How does an antibody grip a surface that is charged in one place and oily in the next? The site on this heavy-metal-associated domain-containing protein from Eubacteriales mixes acidic side chains, exposed backbone and nonpolar patches. Covering the nonpolar parts is usually favorable, but polar groups that lose their water need new partners.

Target sequence: MNQVHYNVSGLINNPVKTQVKNVLEEIDGVQKVNIDLGRSTVEVHYNDPADDCSIRNAIEHVGCKVND

The starting antibody Fv: VH: EVKLQESGPGLVAPSQSLSITCTVSGFDIKYKRINWVRQPPGKGLEWLGMIDSDDEKIYNSALKSRLSISKDNSKSQVFLKMNSLQTDDTARYYCARRHFPPGGTWGAYWGQGTSVTVSS VL: DIELTQSPASLAVSLGQRATISCRASKSVKLINSNLLFWYQQKPGQPPKLLIYLGSKRASGVPDRFWGSGSGTDFTLNIHPVEEEDAATYYCQHSLQNIRTFGAGTKLEIK

Every structure and outcome here is a computed prediction, not a laboratory measurement. Numbering runs sequentially along each chain, and residues marked heavy or light belong to the antibody. Each design is compared with the parent sequence, the best one so far.

## Design 1: Two serines

Problem: What happens with heavy Ser53Ala in CDR-H2 and light Ser95Asp in CDR-L3?

Solution: Predicted affinity increases, and both edits are kept. The contacts don't explain why. Heavy Ser53 hydrogen-bonds to target Glu25, which alanine only grazes. Light position 95 goes from brushing target Gln19 to placing a negative charge near target Glu26, normally an unfavorable arrangement.

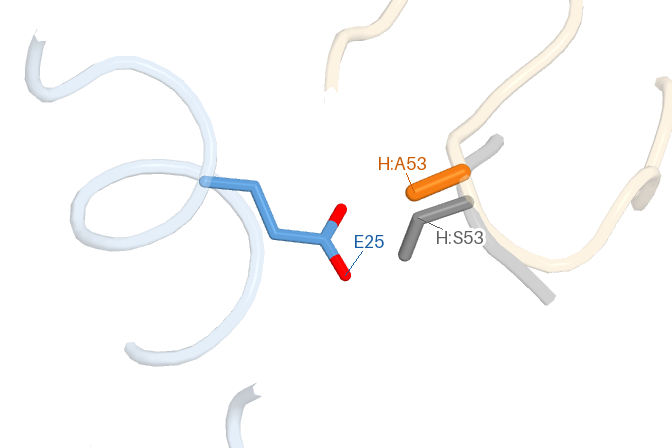
Heavy Ser53Ala beside target Glu25, with the old side chain gray, the new one orange and target residues blue. Only one of the repeated predictions is pictured each time, with dashes for its possible hydrogen bonds; the description keeps to bonds found in a majority of the models.

## Design 2: Proline and tyrosine

Problem: How does heavy Phe100Pro in CDR-H3 fare with light Ser34Tyr in CDR-L1?

Solution: This design is predicted to bind far more weakly and is dropped. In the parent sequence, heavy Phe100 lies against target Ile27 and Ala58 and makes backbone hydrogen bonds with Glu26 and Asp28. Light Ser34 bonds to the backbone of target His61, Val62 and Gly63. The new complex cannot be modelled reliably, so we can only infer a cause: proline lacks both the aromatic ring and a backbone NH, and tyrosine may be too bulky.

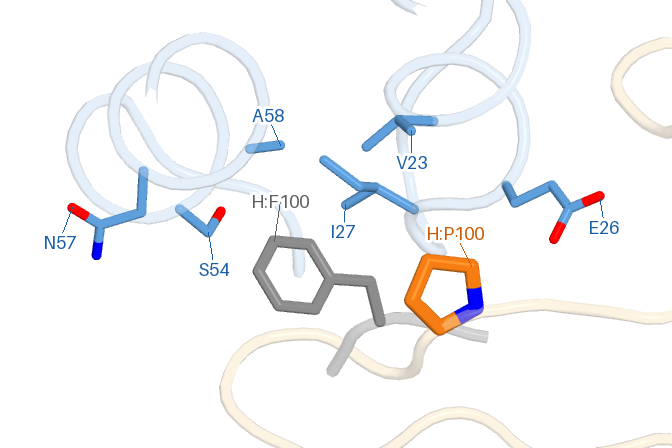
Heavy Phe100Pro with target Val23, Glu26, Ile27, Ser54, Asn57 and Ala58.

## Design 3: A charge in CDR-H3

Problem: What does heavy His99Lys do?

Solution: Predicted affinity holds steady, so the parent sequence stays. Histidine's hydrogen bond to target Asp28 becomes a salt bridge with some packing. The charges match, but the cost of stripping water from them may cancel the benefit.

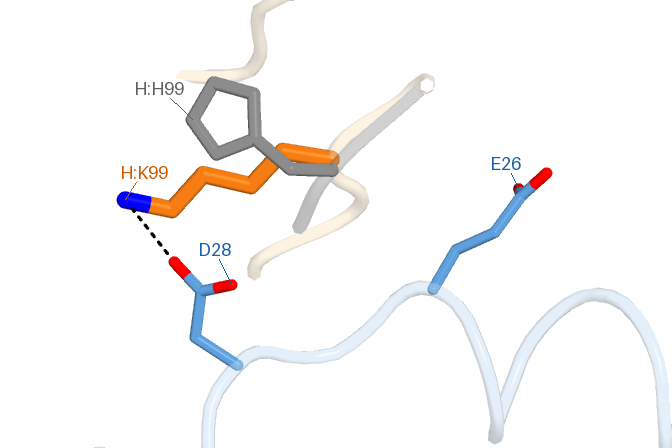
Heavy His99Lys near target Glu26 and Asp28.

## Design 4: An added hydroxyl

Problem: Does heavy Phe100Tyr make a difference?

Solution: It is expected to bind about as well, and is set aside. Tyrosine preserves the backbone bonds and the packing on target Ile27 and Ala58, while also reaching Ser54 and His61. The shared ring and backbone probably do the useful work.

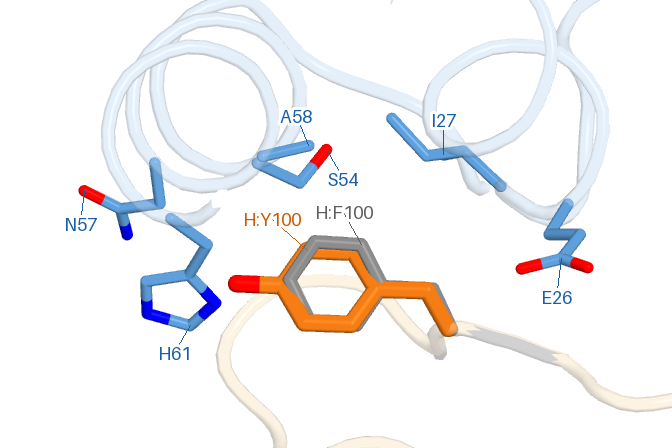
Heavy Phe100Tyr among target Glu26, Ile27, Ser54, Asn57, Ala58 and His61.

## Design 5: Moving a branch

Problem: What comes of light Ile32Leu in CDR-L1?

Solution: The result is a better predicted binder and becomes the parent sequence. Isoleucine touches target Val16 and Gly63, and leucine adds Ile12 and Cys64. Branching one carbon farther from the backbone seems to fit this nonpolar patch more fully. Elsewhere, heavy Pro102 gains contact with target Ala50.

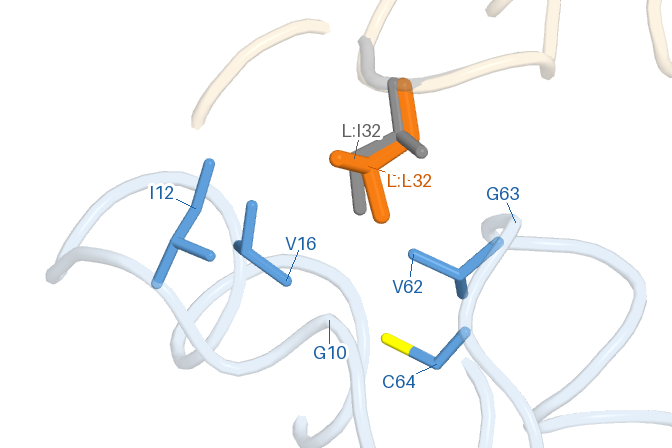
Light Ile32Leu with target Gly10, Ile12, Val16, Val62, Gly63 and Cys64.

## Design 6: Valine and tryptophan

Problem: What if heavy Arg97Val in CDR-H3 accompanies light Leu96Trp in CDR-L3?

Solution: Predicted affinity is essentially unchanged, and neither edit is kept. Heavy position 97 loses its salt bridge to target Asp28, and light position 96 its faint touch on Gln19. A new bridge from heavy Arg33 to target Glu26 may compensate.

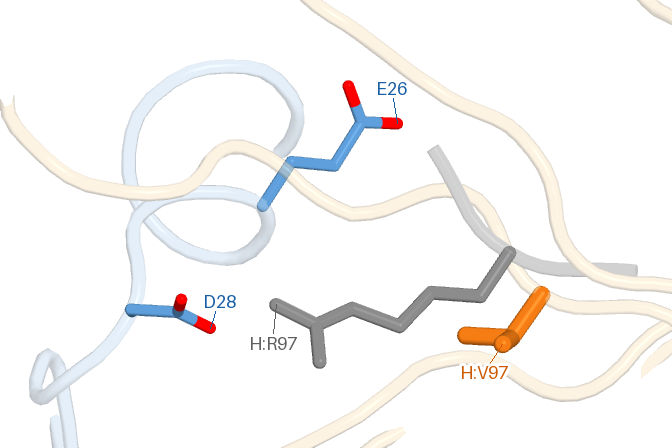
Heavy Arg97Val near target Glu26 and Asp28.

## Design 7: Two ring substitutions

Problem: How do heavy Tyr31Phe in CDR-H1 and heavy Arg98His in CDR-H3 perform?

Solution: The pair is predicted to bind about as tightly and is not adopted. Phenylalanine rests on target Gln31 just as tyrosine does. Histidine keeps arginine's packing on target Glu26 but not its salt bridge. Again heavy Arg33 picks up Glu26, suggesting that neighboring positive charges can cover for one another.

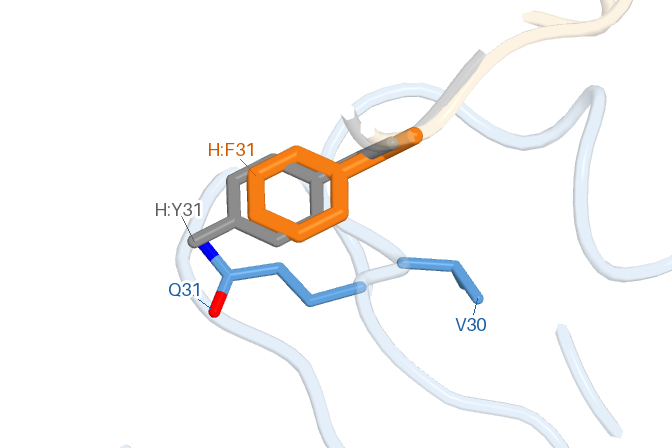
Heavy Tyr31Phe beside target Val30 and Gln31.

## Design 8: Threonine and methionine

Problem: What follows from light Ser34Thr and light Leu96Met?

Solution: The design is a comparable predicted binder, so the parent sequence stands. Like serine, threonine touches target Val62 and bonds to the backbone of His61, and it adds a backbone bond to Val62. Methionine loses leucine's marginal contact with target Gln19. This is a conservative change at one position and a peripheral one at the other.

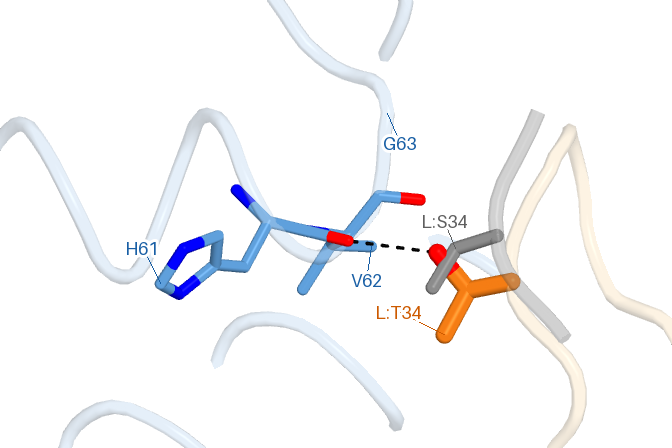
Light Ser34Thr with target His61, Val62 and Gly63.

## Design 9: Two basic side chains

Problem: What happens when heavy His99Lys is paired with light Leu36Arg in CDR-L1?

Solution: Together they are predicted to bind more tightly, and both carry forward. Where light Leu36 simply rests on target Gln19, arginine offers the amide a hydrogen bond. Heavy position 99 loses its bond to target Asp28 and only skims the surface. Nearby, heavy Arg97 gains a bond to the backbone of target Glu26, while heavy Phe100 gains packing on Val23 and Glu26 but loses its Asp28 bond. Lysine's earlier neutral result hints that arginine matters, though that test used a different parent sequence.

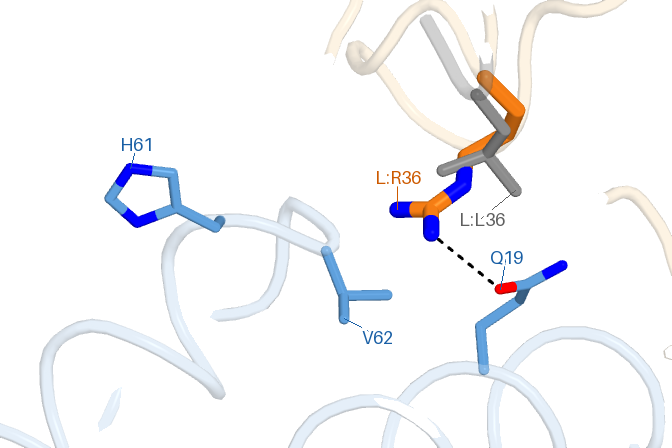
Light Leu36Arg with target Gln19, His61 and Val62.

## Design 10: Both CDR1 loops

Problem: How does heavy Lys32Gln combine with light Ser34Val?

Solution: We get what is expected to be a stronger binder, and both edits stay. Heavy Lys32 bonds to the backbone of target Glu25, Ile27 and Val30, whereas glutamine keeps only Ile27. Light Val34 trades serine's bond to the target His61 backbone for packing on Val62. Nonpolar contact or a lower cost of shedding water may outweigh the lost bonds, but neither edit is tested alone.

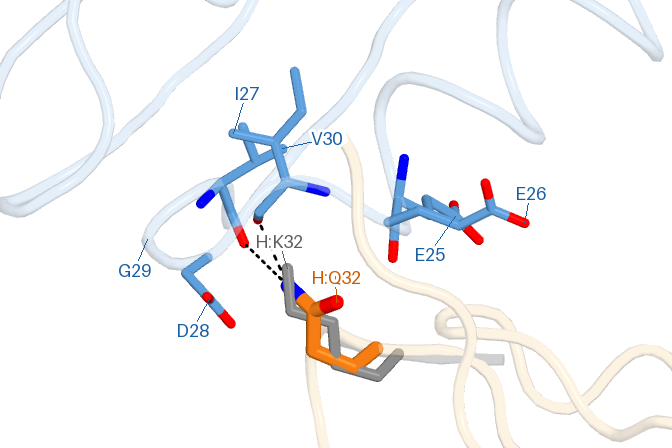
Heavy Lys32Gln beside the target stretch from Glu25 to Val30.

## Design 11: Neighbors in CDR-H1

Problem: What do heavy Gln32His and heavy Arg33Ile do together?

Solution: Predicted affinity increases, and the pair joins the parent sequence. Histidine shifts the backbone hydrogen bond from target Ile27 to Glu25. Isoleucine retains arginine's packing on target Asn22 and Glu25, giving up a hydrogen bond and a salt bridge. It also removes a positive charge close to target Lys21, and that relief may contribute.

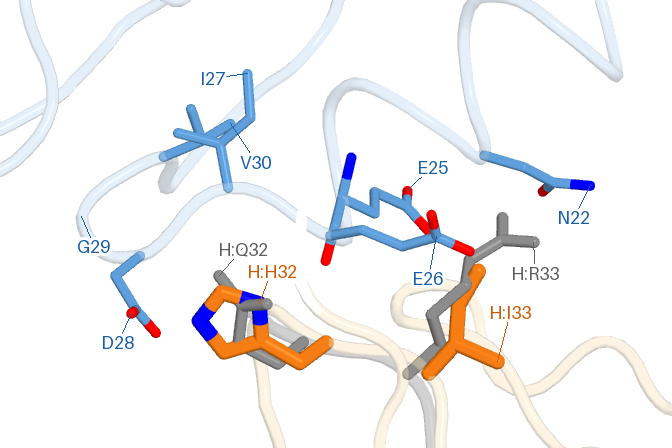
Heavy Arg33Ile and Gln32His with target Asn22 and the stretch from Glu25 to Val30.

## Design 12: A glycine in CDR-H3

Problem: Does heavy Gly103Asp change anything?

Solution: Predicted affinity stays about level, and the edit is left out. Neither residue makes lasting contact with the target, so the added charge probably has little to act on.

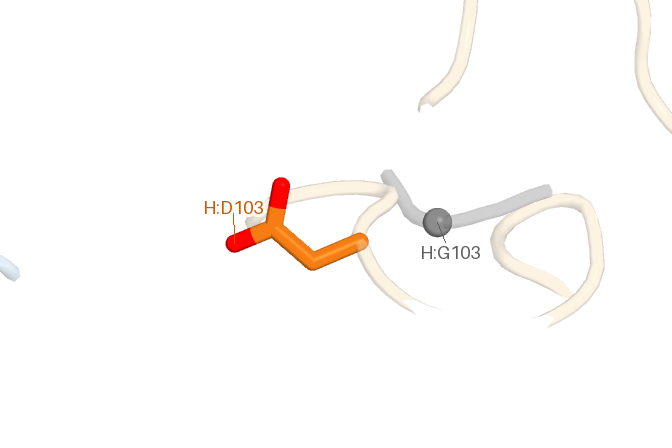
Heavy Gly103Asp, with no target residue close enough to draw.

## Design 13: Leucine and aspartate

Problem: What is the effect of heavy Tyr31Leu with heavy Ala53Asp?

Solution: This is a poorer predicted binder, and both edits are discarded. Leucine still touches target Gln31. Aspartate keeps alanine's contact with target Glu25 and gains a salt bridge to Lys21, but now two negative charges sit close together. With heavy Asp52 and Asp54 already near Glu25, repulsion is a plausible cause, though losing the aromatic ring could also matter.

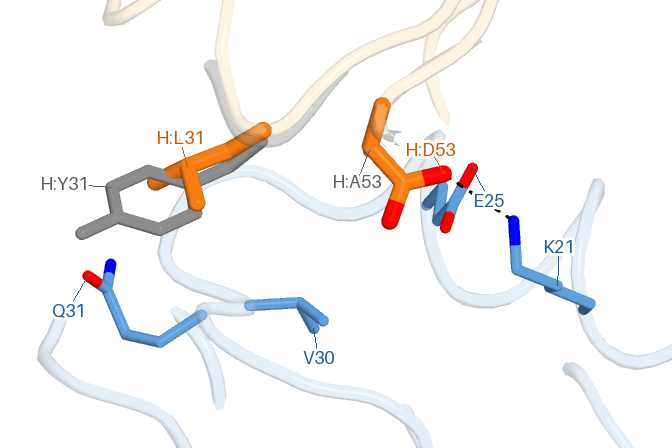
Heavy Tyr31Leu and Ala53Asp with target Lys21, Glu25, Val30 and Gln31.

## Design 14: Along CDR-H2

Problem: How does heavy Ile58Thr fare?

Solution: It is predicted to bind more tightly and is carried forward. Neither side chain steadily touches the target, so the contacts offer no explanation.

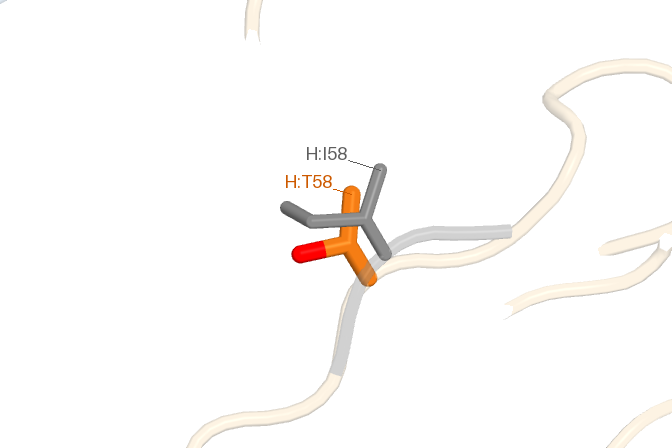
Heavy Ile58Thr, with no target residue near enough to show.

## Design 15: Proline in CDR-L1

Problem: What results from light Leu31Pro?

Solution: Predicted affinity barely moves, and leucine stays. Proline gives up the packing on target Pro15, Val16 and Gln19 and just brushes Val62. Light Leu32 loses target Ile12, and light Arg36 switches its hydrogen bond from target Gln19 to the His61 backbone. The loop appears to tolerate more than one arrangement.

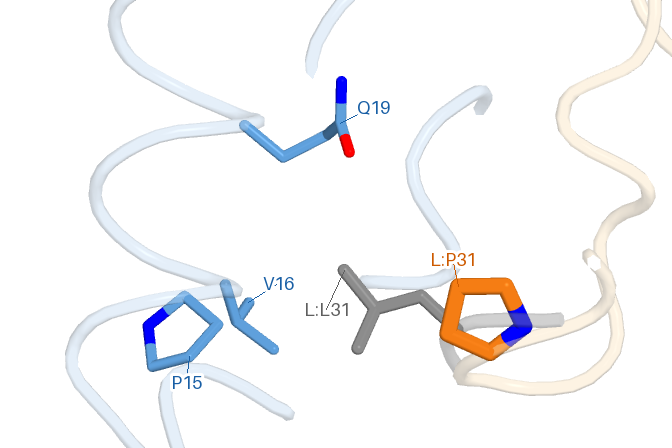
Light Leu31Pro with target Pro15, Val16 and Gln19.

## Design 16: Ring size and branching

Problem: What about heavy Phe100Trp with light Leu32Ile?

Solution: The design is expected to bind much like the parent sequence and is not kept. Tryptophan preserves most of phenylalanine's contacts and hydrogen-bonds to target Asn57. Isoleucine holds target Val16 and Gly63 but loses Gly10, Ile12 and Cys64. Given leucine's earlier advantage, a gain and a loss may be cancelling.

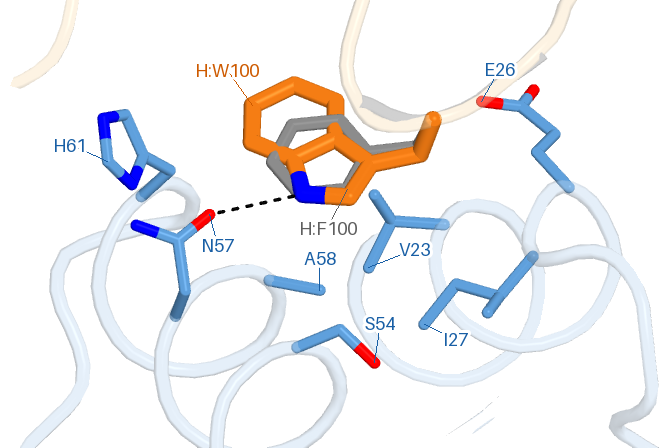
Heavy Phe100Trp with target Val23, Glu26, Ile27, Ser54, Asn57, Ala58 and His61.

## What the target wants

Design 14 is the best overall, predicted to bind far more tightly than the start, with a confidently modelled interface. It carries heavy Lys32His, Arg33Ile, Ser53Ala, Ile58Thr and His99Lys, plus light Ile32Leu, Ser34Val, Leu36Arg and Ser95Asp.

Final sequence: VH: EVKLQESGPGLVAPSQSLSITCTVSGFDIKYHIINWVRQPPGKGLEWLGMIDADDEKTYNSALKSRLSISKDNSKSQVFLKMNSLQTDDTARYYCARRKFPPGGTWGAYWGQGTSVTVSS VL: DIELTQSPASLAVSLGQRATISCRASKSVKLLNVNRLFWYQQKPGQPPKLLIYLGSKRASGVPDRFWGSGSGTDFTLNIHPVEEEDAATYYCQHDLQNIRTFGAGTKLEIK

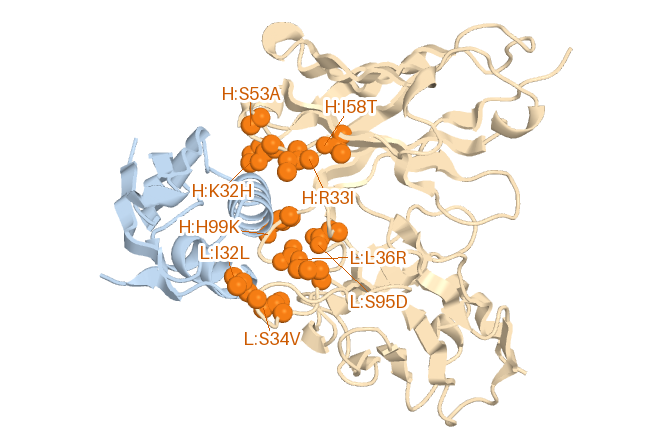
The final complex, with the target pale blue, the binder pale orange and side chains that differ from the start as orange spheres.

The predictions favor an aromatic ring at heavy position 100, lying among target Val23, Ile27, Ala58 and His61, with its backbone bonded to Glu26. They favor leucine at light 32 for the patch around target Ile12, Val16 and Cys64. Threonine at heavy 58 is also preferred, for reasons unclear.

Other preferences come from paired edits and are less certain: compact valine at light 34 against target Val62, arginine at light 36 for Gln19, and histidine, isoleucine and alanine at heavy 32, 33 and 53 around Glu25. Heavy Arg97, heavy Arg98 and light Arg100 meet target Asp28 and Glu26, while heavy Asp52 and Asp54 pair with Lys21. Yet an individual salt bridge can be gained or lost with little predicted effect.

The predictions argue against combining proline at heavy 100 with tyrosine at light 34, and against pairing leucine at heavy 31 with another acid at heavy 53. Overall, they favor well-fitted nonpolar contacts and charges that suit all their neighbors.